Researcher: The target is a bacterial NUDIX domain-containing protein: MDGTFVMADNFNSPSLLQAASIPYFEGNVCLVTSKSGKRWVIPKGSISKGKTAAETALLEAWEEAGLTGKLNNNPLGSYRYSKSGLSYLVTVFLMQVSSVAEVYPEHRQRLRKWVSISEANTLVQEKDLLDLLQSLPLDFALQDKSNSKAENSQGEVISR

The starting binder is: QPQRFEEGGLYYERNITFSAIVDGKSYERTYTYYIQVSKFSEELREKYRKESFELFKEYIKENQ

Predicted complex (target, then binder):
Amino acid sequence: MDGTFVMADNFNSPSLLQAASIPYFEGNVCLVTSKSGKRWVIPKGSISKGKTAAETALLEAWEEAGLTGKLNNNPLGSYRYSKSGLSYLVTVFLMQVSSVAEVYPEHRQRLRKWVSISEANTLVQEKDLLDLLQSLPLDFALQDKSNSKAENSQGEVISR
Amino acid sequence: QPQRFEEGGLYYERNITFSAIVDGKSYERTYTYYIQVSKFSEELREKYRKESFELFKEYIKENQ
Repeated sequence: MDGTFVMADNFNSPSLLQAASIPYFEGNVCLVTSKSGKRWVIPKGSISKGKTAAETALLEAWEEAGLTGKLNNNPLGSYRYSKSGLSYLVTVFLMQVSSVAEVYPEHRQRLRKWVSISEANTLVQEKDLLDLLQSLPLDFALQDKSNSKAENSQGEVISR
Repeated sequence: QPQRFEEGGLYYERNITFSAIVDGKSYERTYTYYIQVSKFSEELREKYRKESFELFKEYIKENQ
């Protein structure tokens, strides 16, 4: 009856930890090219020493895409991938963008593109990332009700 | 508070789910922790279980 407690406890296979954001503004998401330039991806990187996953996701959005903004409190989800015999676990946050810079650490190494969710689905090649992007229409609609506009730190309206 | 990561390397992802029925109402929540493989111990496992259980009790109080 009342006060019954049950616990389940499990472990997943060991992975190297990364964090990422899906940056969004007014119905569009921002993709960047990978380091090789051959794939469209979301900003992501290895979790920095002394940081949370959320702090890392914000840092990578700035470094790779010149974006600042606010993450949702909870991660949108996570996905796994393997590369060179190593396993990675990427924690992904939805990021409401408030500022877009033209000069940022990796602006010379990466292209940046604002696209609809529909176009993102045609550009992104990683299946597990596609699955997360396809979950966005529901979360996007909820966020759109509360945030119809964003501005940079100078008070300027963000261009799409 | 969100976990801070002091070192790189391999981590287990651990999911701890608590479920309870209190005064006829059902509560359930999952707490996720990352435990560095090189630092894993039963003491550390138990520490996270206890911390997450305290959070679950607080969650129930806030939602009664």

Modeller: None of these binders has been made or tested, so all structures and binding effects are predictions.

Researcher: What happens to binding in the E13Y variant?

Modeller: It likely drops sharply. Binder E13, in the first strand, hydrogen-bonds to target N12, rests against L89 and forms a salt bridge with R80. Tyrosine is bulkier and uncharged, which may explain why the variant has no reliable bound structure. The starting design remains the template, the best so far, on which each step builds.

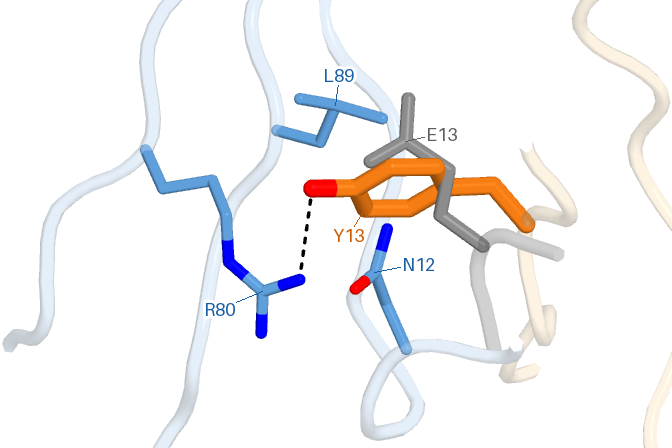
E13Y, with the old side chain in gray, the new one in orange, and target N12, R80 and L89 in blue. Here and below, any dashes link polar atoms that lie close in one sampled model; the text follows the consensus of the predictions, so the two can differ.

Researcher: If Y34K+V37A+I60L is introduced, what happens to binding?

Modeller: Predicted binding decreases. In the binder's second strand, K34 keeps the tyrosine's contacts with target L17 and L89 and adds a salt bridge to E156. However, loop change V37A loses target P14, and helix change I60L loses a faint touch on target F5. Lost nonpolar contact may outweigh the new charge pair.

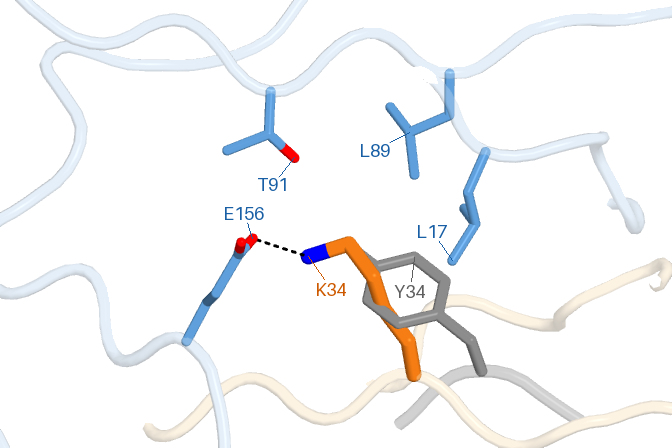
Y34K with target L17, L89, T91 and E156.

Researcher: Is binding stronger or weaker with L10G?

Modeller: Much weaker, by prediction. Binder loop residue L10 lies against target P14, S15 and L16. With glycine, no dependable complex emerges, plausibly because the side chain is gone and the loop is looser.

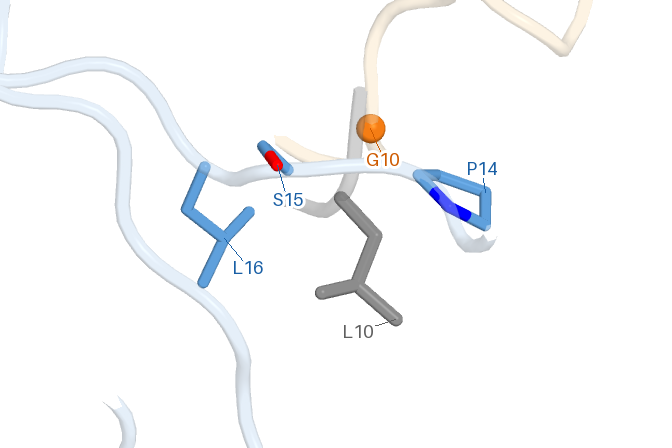
L10G with target P14, S15 and L16.

Researcher: Does S19D help or hurt?

Modeller: It is predicted to hurt badly. Binder S19 pairs its backbone with target V6, and the variant cannot be placed with confidence. Aspartate is charged and generally a poor strand former, so it may disrupt that pairing.

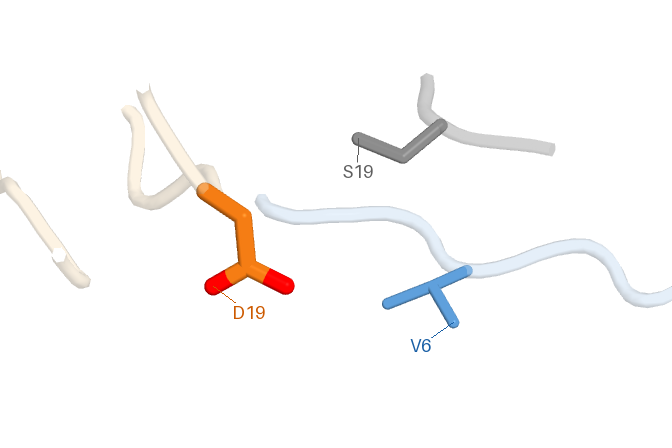
S19D, laid onto the template's pose, with target V6.

Researcher: What consequence does R4N+E13T+T17Y have for binding?

Modeller: Modelled binding becomes far weaker. In the template, loop residue R4 forms a salt bridge with target E55, binder E13 forms one with target R80, and binder T17 pairs its backbone with target A8. The variant has no trustworthy bound arrangement. Removing both charges is a plausible cause, though this step cannot separate the changes.

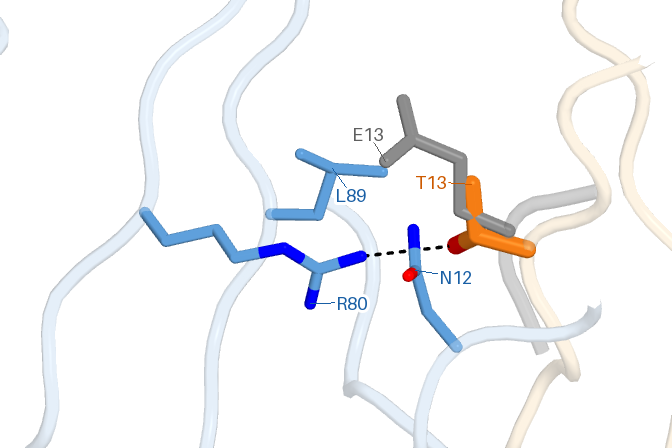
E13T with target N12, R80 and L89.

Researcher: Does V22L weaken or strengthen the binder's grip?

Modeller: Neither; the predicted grip is essentially unchanged. Binder V22, in the first strand, only grazes target D2 and G3, and leucine grazes just D2, so little seems to depend on this contact. The template keeps valine.

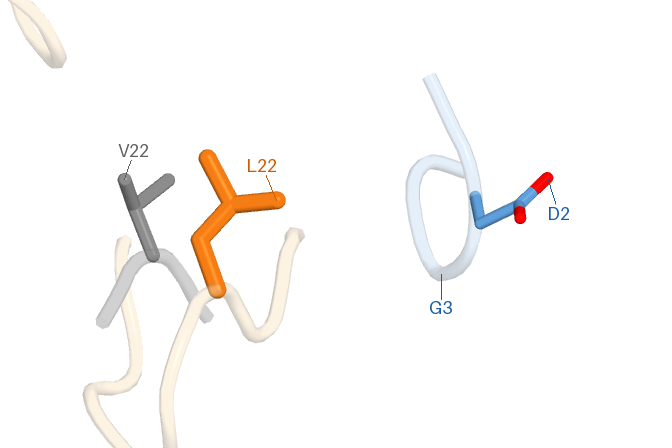
V22L with target D2 and G3.

Researcher: What happens to binding in the F40L variant?

Modeller: It likely stays put. Both side chains reach from a binder loop to target F11, suggesting that leucine supplies enough nonpolar surface. Some first-strand contacts shift along target F5, V6 and M7 without a net benefit, and the change is not kept.

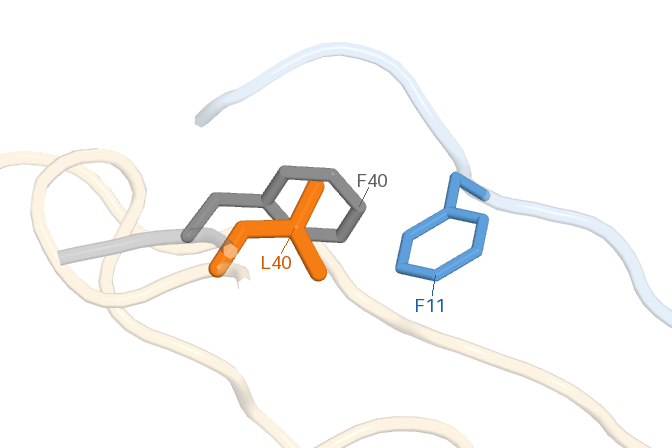
F40L with target F11.

Researcher: Suppose G9A+R14H+Y59F goes in. What happens to binding?

Modeller: Predicted binding increases, and this becomes the template. At strand position 14, histidine trades arginine's salt bridge with target D9 for a hydrogen bond and close packing, while staying against F11. Binder A9, like the glycine, only brushes target S15 and L16, and helix position 59 makes no lasting contact either way. Elsewhere, binder E7, E13 and I60 gain packing against target S48, N12 and F5, respectively. A snugger fit or stiffer loop could contribute, but no single change can take the credit.

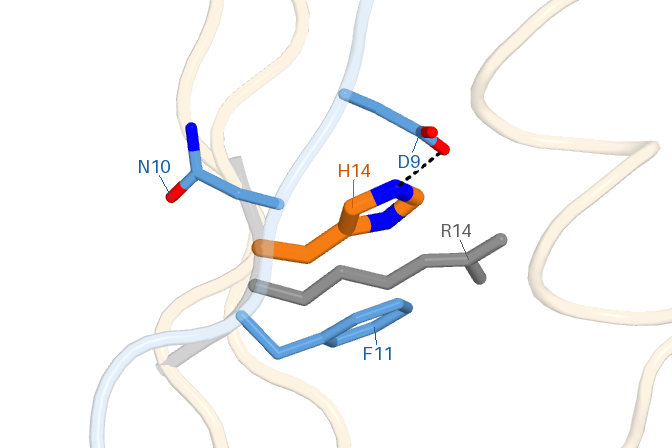
R14H with target D9, N10 and F11.

Researcher: Stronger or weaker with Q1M+N15D+F40Y?

Modeller: Weaker, in the prediction. Binder D15 keeps the backbone pairing with target N10, and binder Y40 still meets target F11. Q1M loses only glancing contacts with target S159 and R160. These small differences do not explain the decline.

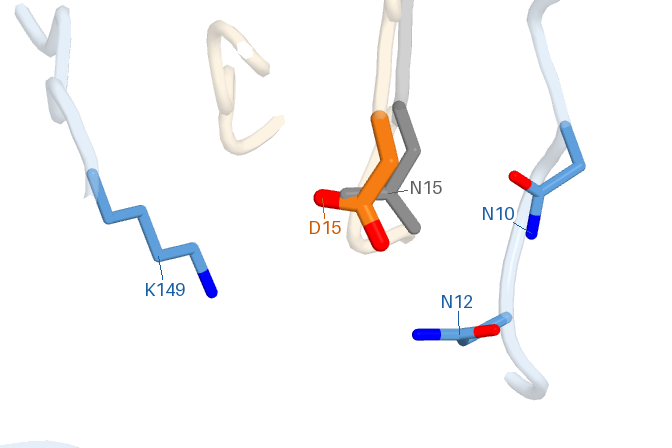
N15D with target N10, N12 and K149.

Researcher: Does L10A help or hurt?

Modeller: It hurts predicted binding. Alanine hardly reaches target P14, S15 and L16, which leucine covers. Together with the glycine result, this suggests that the loop needs a side chain large enough to span that patch.

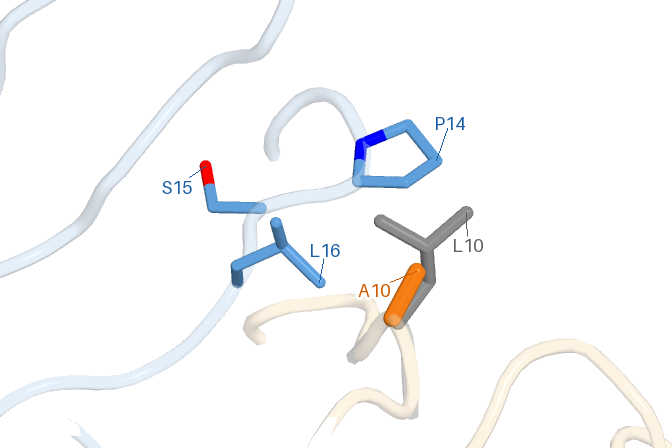
L10A with target P14, S15 and L16.

Researcher: What consequence does A20Q have for binding?

Modeller: Essentially none is predicted. Glutamine keeps this strand position's contact with target F5 and also reaches M1, while binder I60 loses target F5. The gain and loss may cancel, and the template stays as it is.

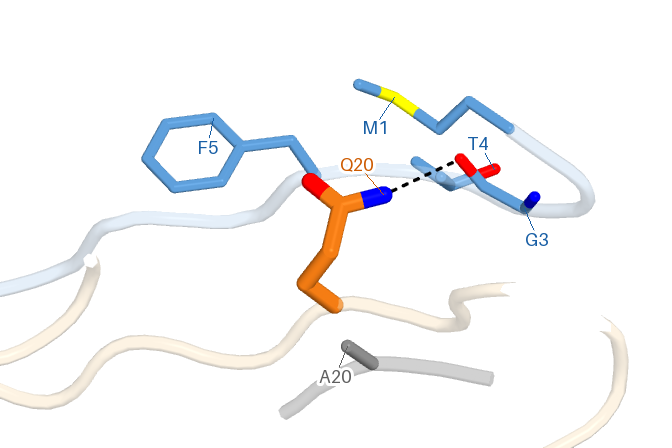
A20Q with target M1, G3, T4 and F5.

Researcher: Does E7P+L10Q+H14Q weaken or strengthen the grip?

Modeller: It weakens the modelled grip. E7P moves a loop contact from target I47 and S48 to S48 and K49. Both glutamines preserve their predecessors' contacts, although binder I16 loses target D9. Polar glutamine may suit target P14 and L16 less well than leucine does, or proline may strain the loop; the cause is unresolved.

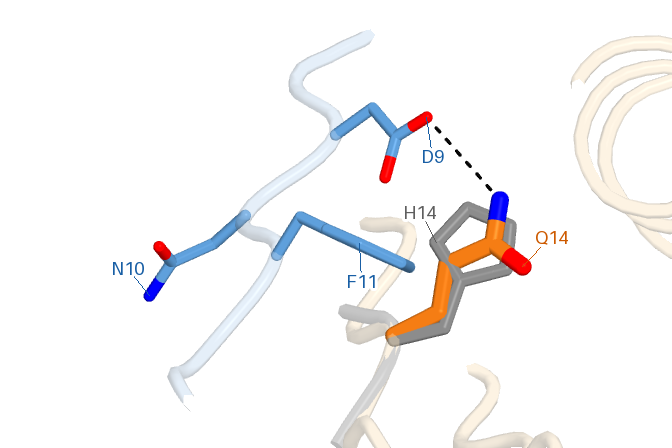
H14Q with target D9, N10 and F11.

Researcher: What happens to binding in the H14L+F18W+R29N variant?

Modeller: It likely stays about level, so the template stands. Binder L14 lies against target D9 and F11 but loses the hydrogen bond. Along the same strand, F18W extends contact from target M7 to F5 and V6 as well, while R29N gives up a faint touch on target N152. The larger ring might offset the lost bond.

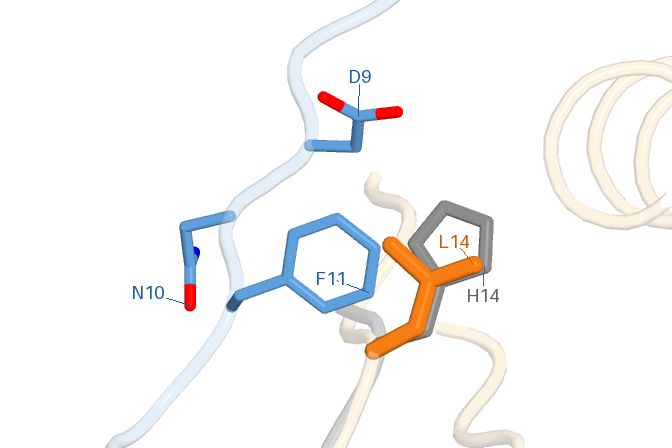
H14L with target D9, N10 and F11.

Researcher: With Q3A+R45Y+F56W introduced, what happens to binding?

Modeller: Computed binding decreases greatly. In the binder's helix, R45Y replaces a salt bridge to target D9 with a hydrogen bond, keeping contact with F11. Binder W56 still meets target F5, but binder I60 no longer does. Loop position 3 only skims the target either way. The lost charge pair and crowding by tryptophan are both possible causes.

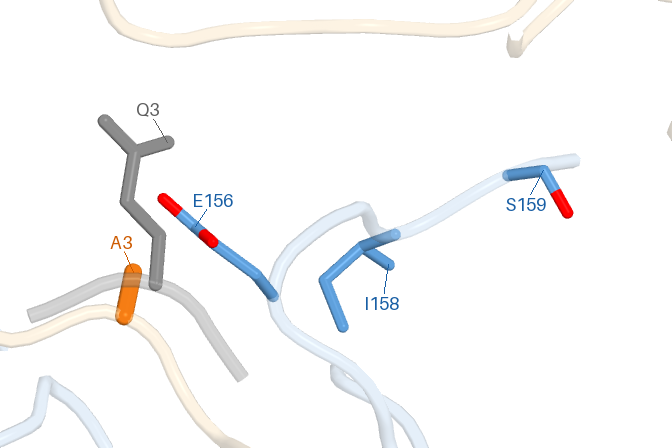
Q3A with target E156, I158 and S159.

Researcher: Which word fits binding with R4Q+Y11T+R29L: stronger or weaker?

Modeller: Weaker, by a wide predicted margin. Binder Q4 keeps the hydrogen bond to target G50 but loses T52 and the E55 salt bridge. Binder T11 retains target S15 and L17, and binder L29 gains target E156. Meanwhile, binder F5 loses its backbone bond to target K51, and binder Y34 leaves target L17. Arginine may anchor this loop, though its effect is not isolated.

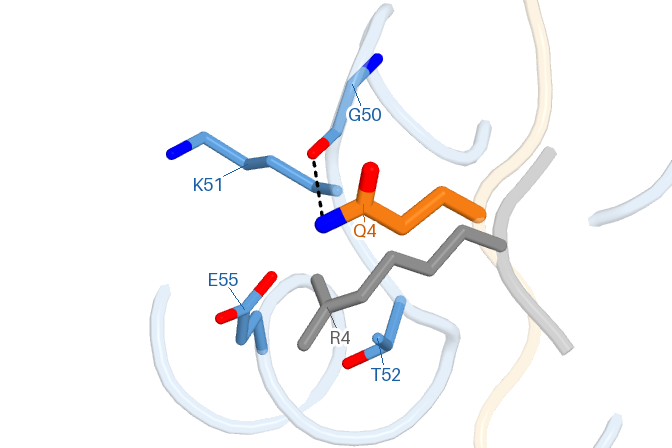
R4Q with target G50, K51, T52 and E55.

Researcher: Does H14N+D23N+F59W help or hurt?

Modeller: It is expected to hurt. Binder N14 stays against target F11 but leaves D9, bonding instead to the backbone of target N10. Loop position 23 makes no lasting contact, binder W59 just grazes target Q154, and binder I60 loses target F5. The lost contacts could account for the decline.

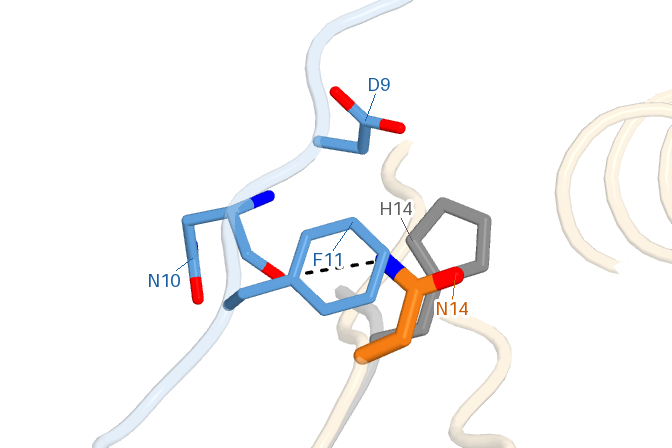
H14N with target D9, N10 and F11.

Researcher: What consequence does S52A have for binding?

Modeller: Predicted binding becomes stronger, and the change joins the template. Neither residue makes steady contact with the target, so contacts do not explain the gain. Position 52 is in the binder's helix, and alanine favors helices more than serine does, so it may steady the fold.

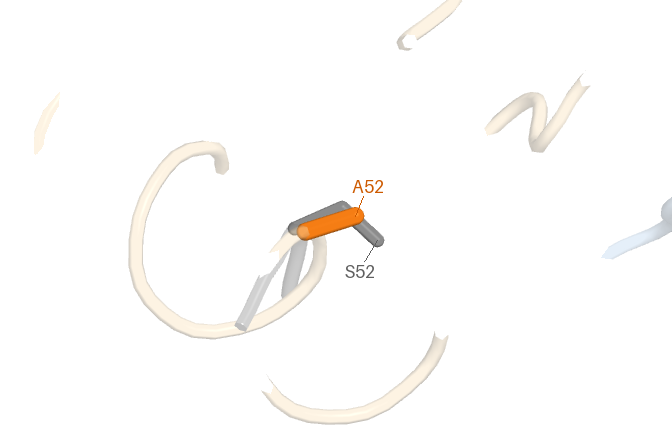
S52A, with no target residue close enough to be drawn.

Researcher: Does P2N+E13I+H14L weaken or strengthen the grip?

Modeller: It greatly weakens the predicted grip. P2N loosens a loop contact with target T52. Binder I13 keeps its backbone pairing and packing but loses the side-chain hydrogen bond to target N12 and the R80 salt bridge. Binder L14 loses the hydrogen bond to target D9. Since H14L appears in an earlier neutral step, while every variant replacing E13 fares far worse, E13I is the likeliest cause.

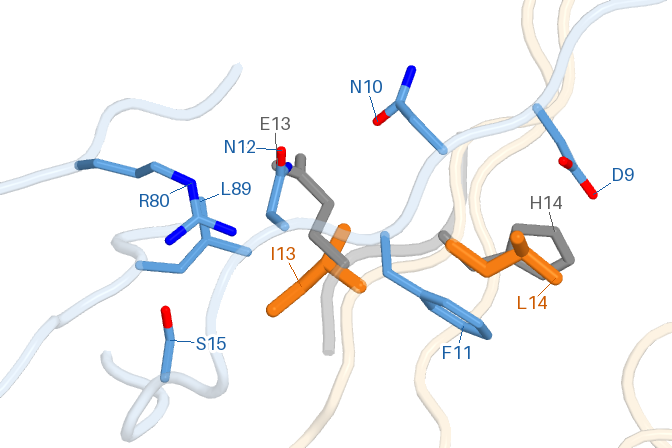
E13I+H14L with target D9, F11, N12, R80 and L89.

Researcher: Which design is best overall?

Modeller: The one carrying G9A+R14H+S52A+Y59F, which has a confidently modelled interface and is predicted to bind far better than the start: QPQRFEEGALYYEHNITFSAIVDGKSYERTYTYYIQVSKFSEELREKYRKEAFELFKEFIKENQ

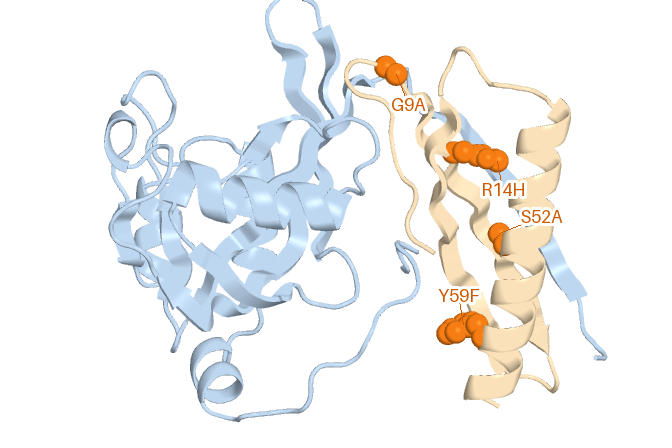
The final complex, with the target in pale blue, the binder in pale orange, and side chains that differ from the start as orange spheres.

Researcher: What does this target want from a binder?

Modeller: The predictions favor a strand whose positions 11, 13, 15, 17, 19 and 21 pair with the target backbone from S15 back to T4. Around it, they favor complementary charges: binder E13 for target R80, binder R4 for target E55, and binder R45 for target D9. The evidence is firmest for E13, since the arginines are replaced only alongside other changes.

They also favor nonpolar cover: binder L10 on target P14 to L16, binder F5 and Y34 on target L17, phenylalanine or leucine at binder position 40 on target F11, and binder F53, F56 and I60 on target F5. Histidine at binder position 14 suits target D9 and F11, though it may not be essential, and alanine is preferred to serine at helix position 52.

The changes to avoid, by these predictions, are shrinking binder L10, putting aspartate at position 19 and removing the charges at 4, 13 or 45. An added contact at the edge of the interface does not by itself promise better predicted binding.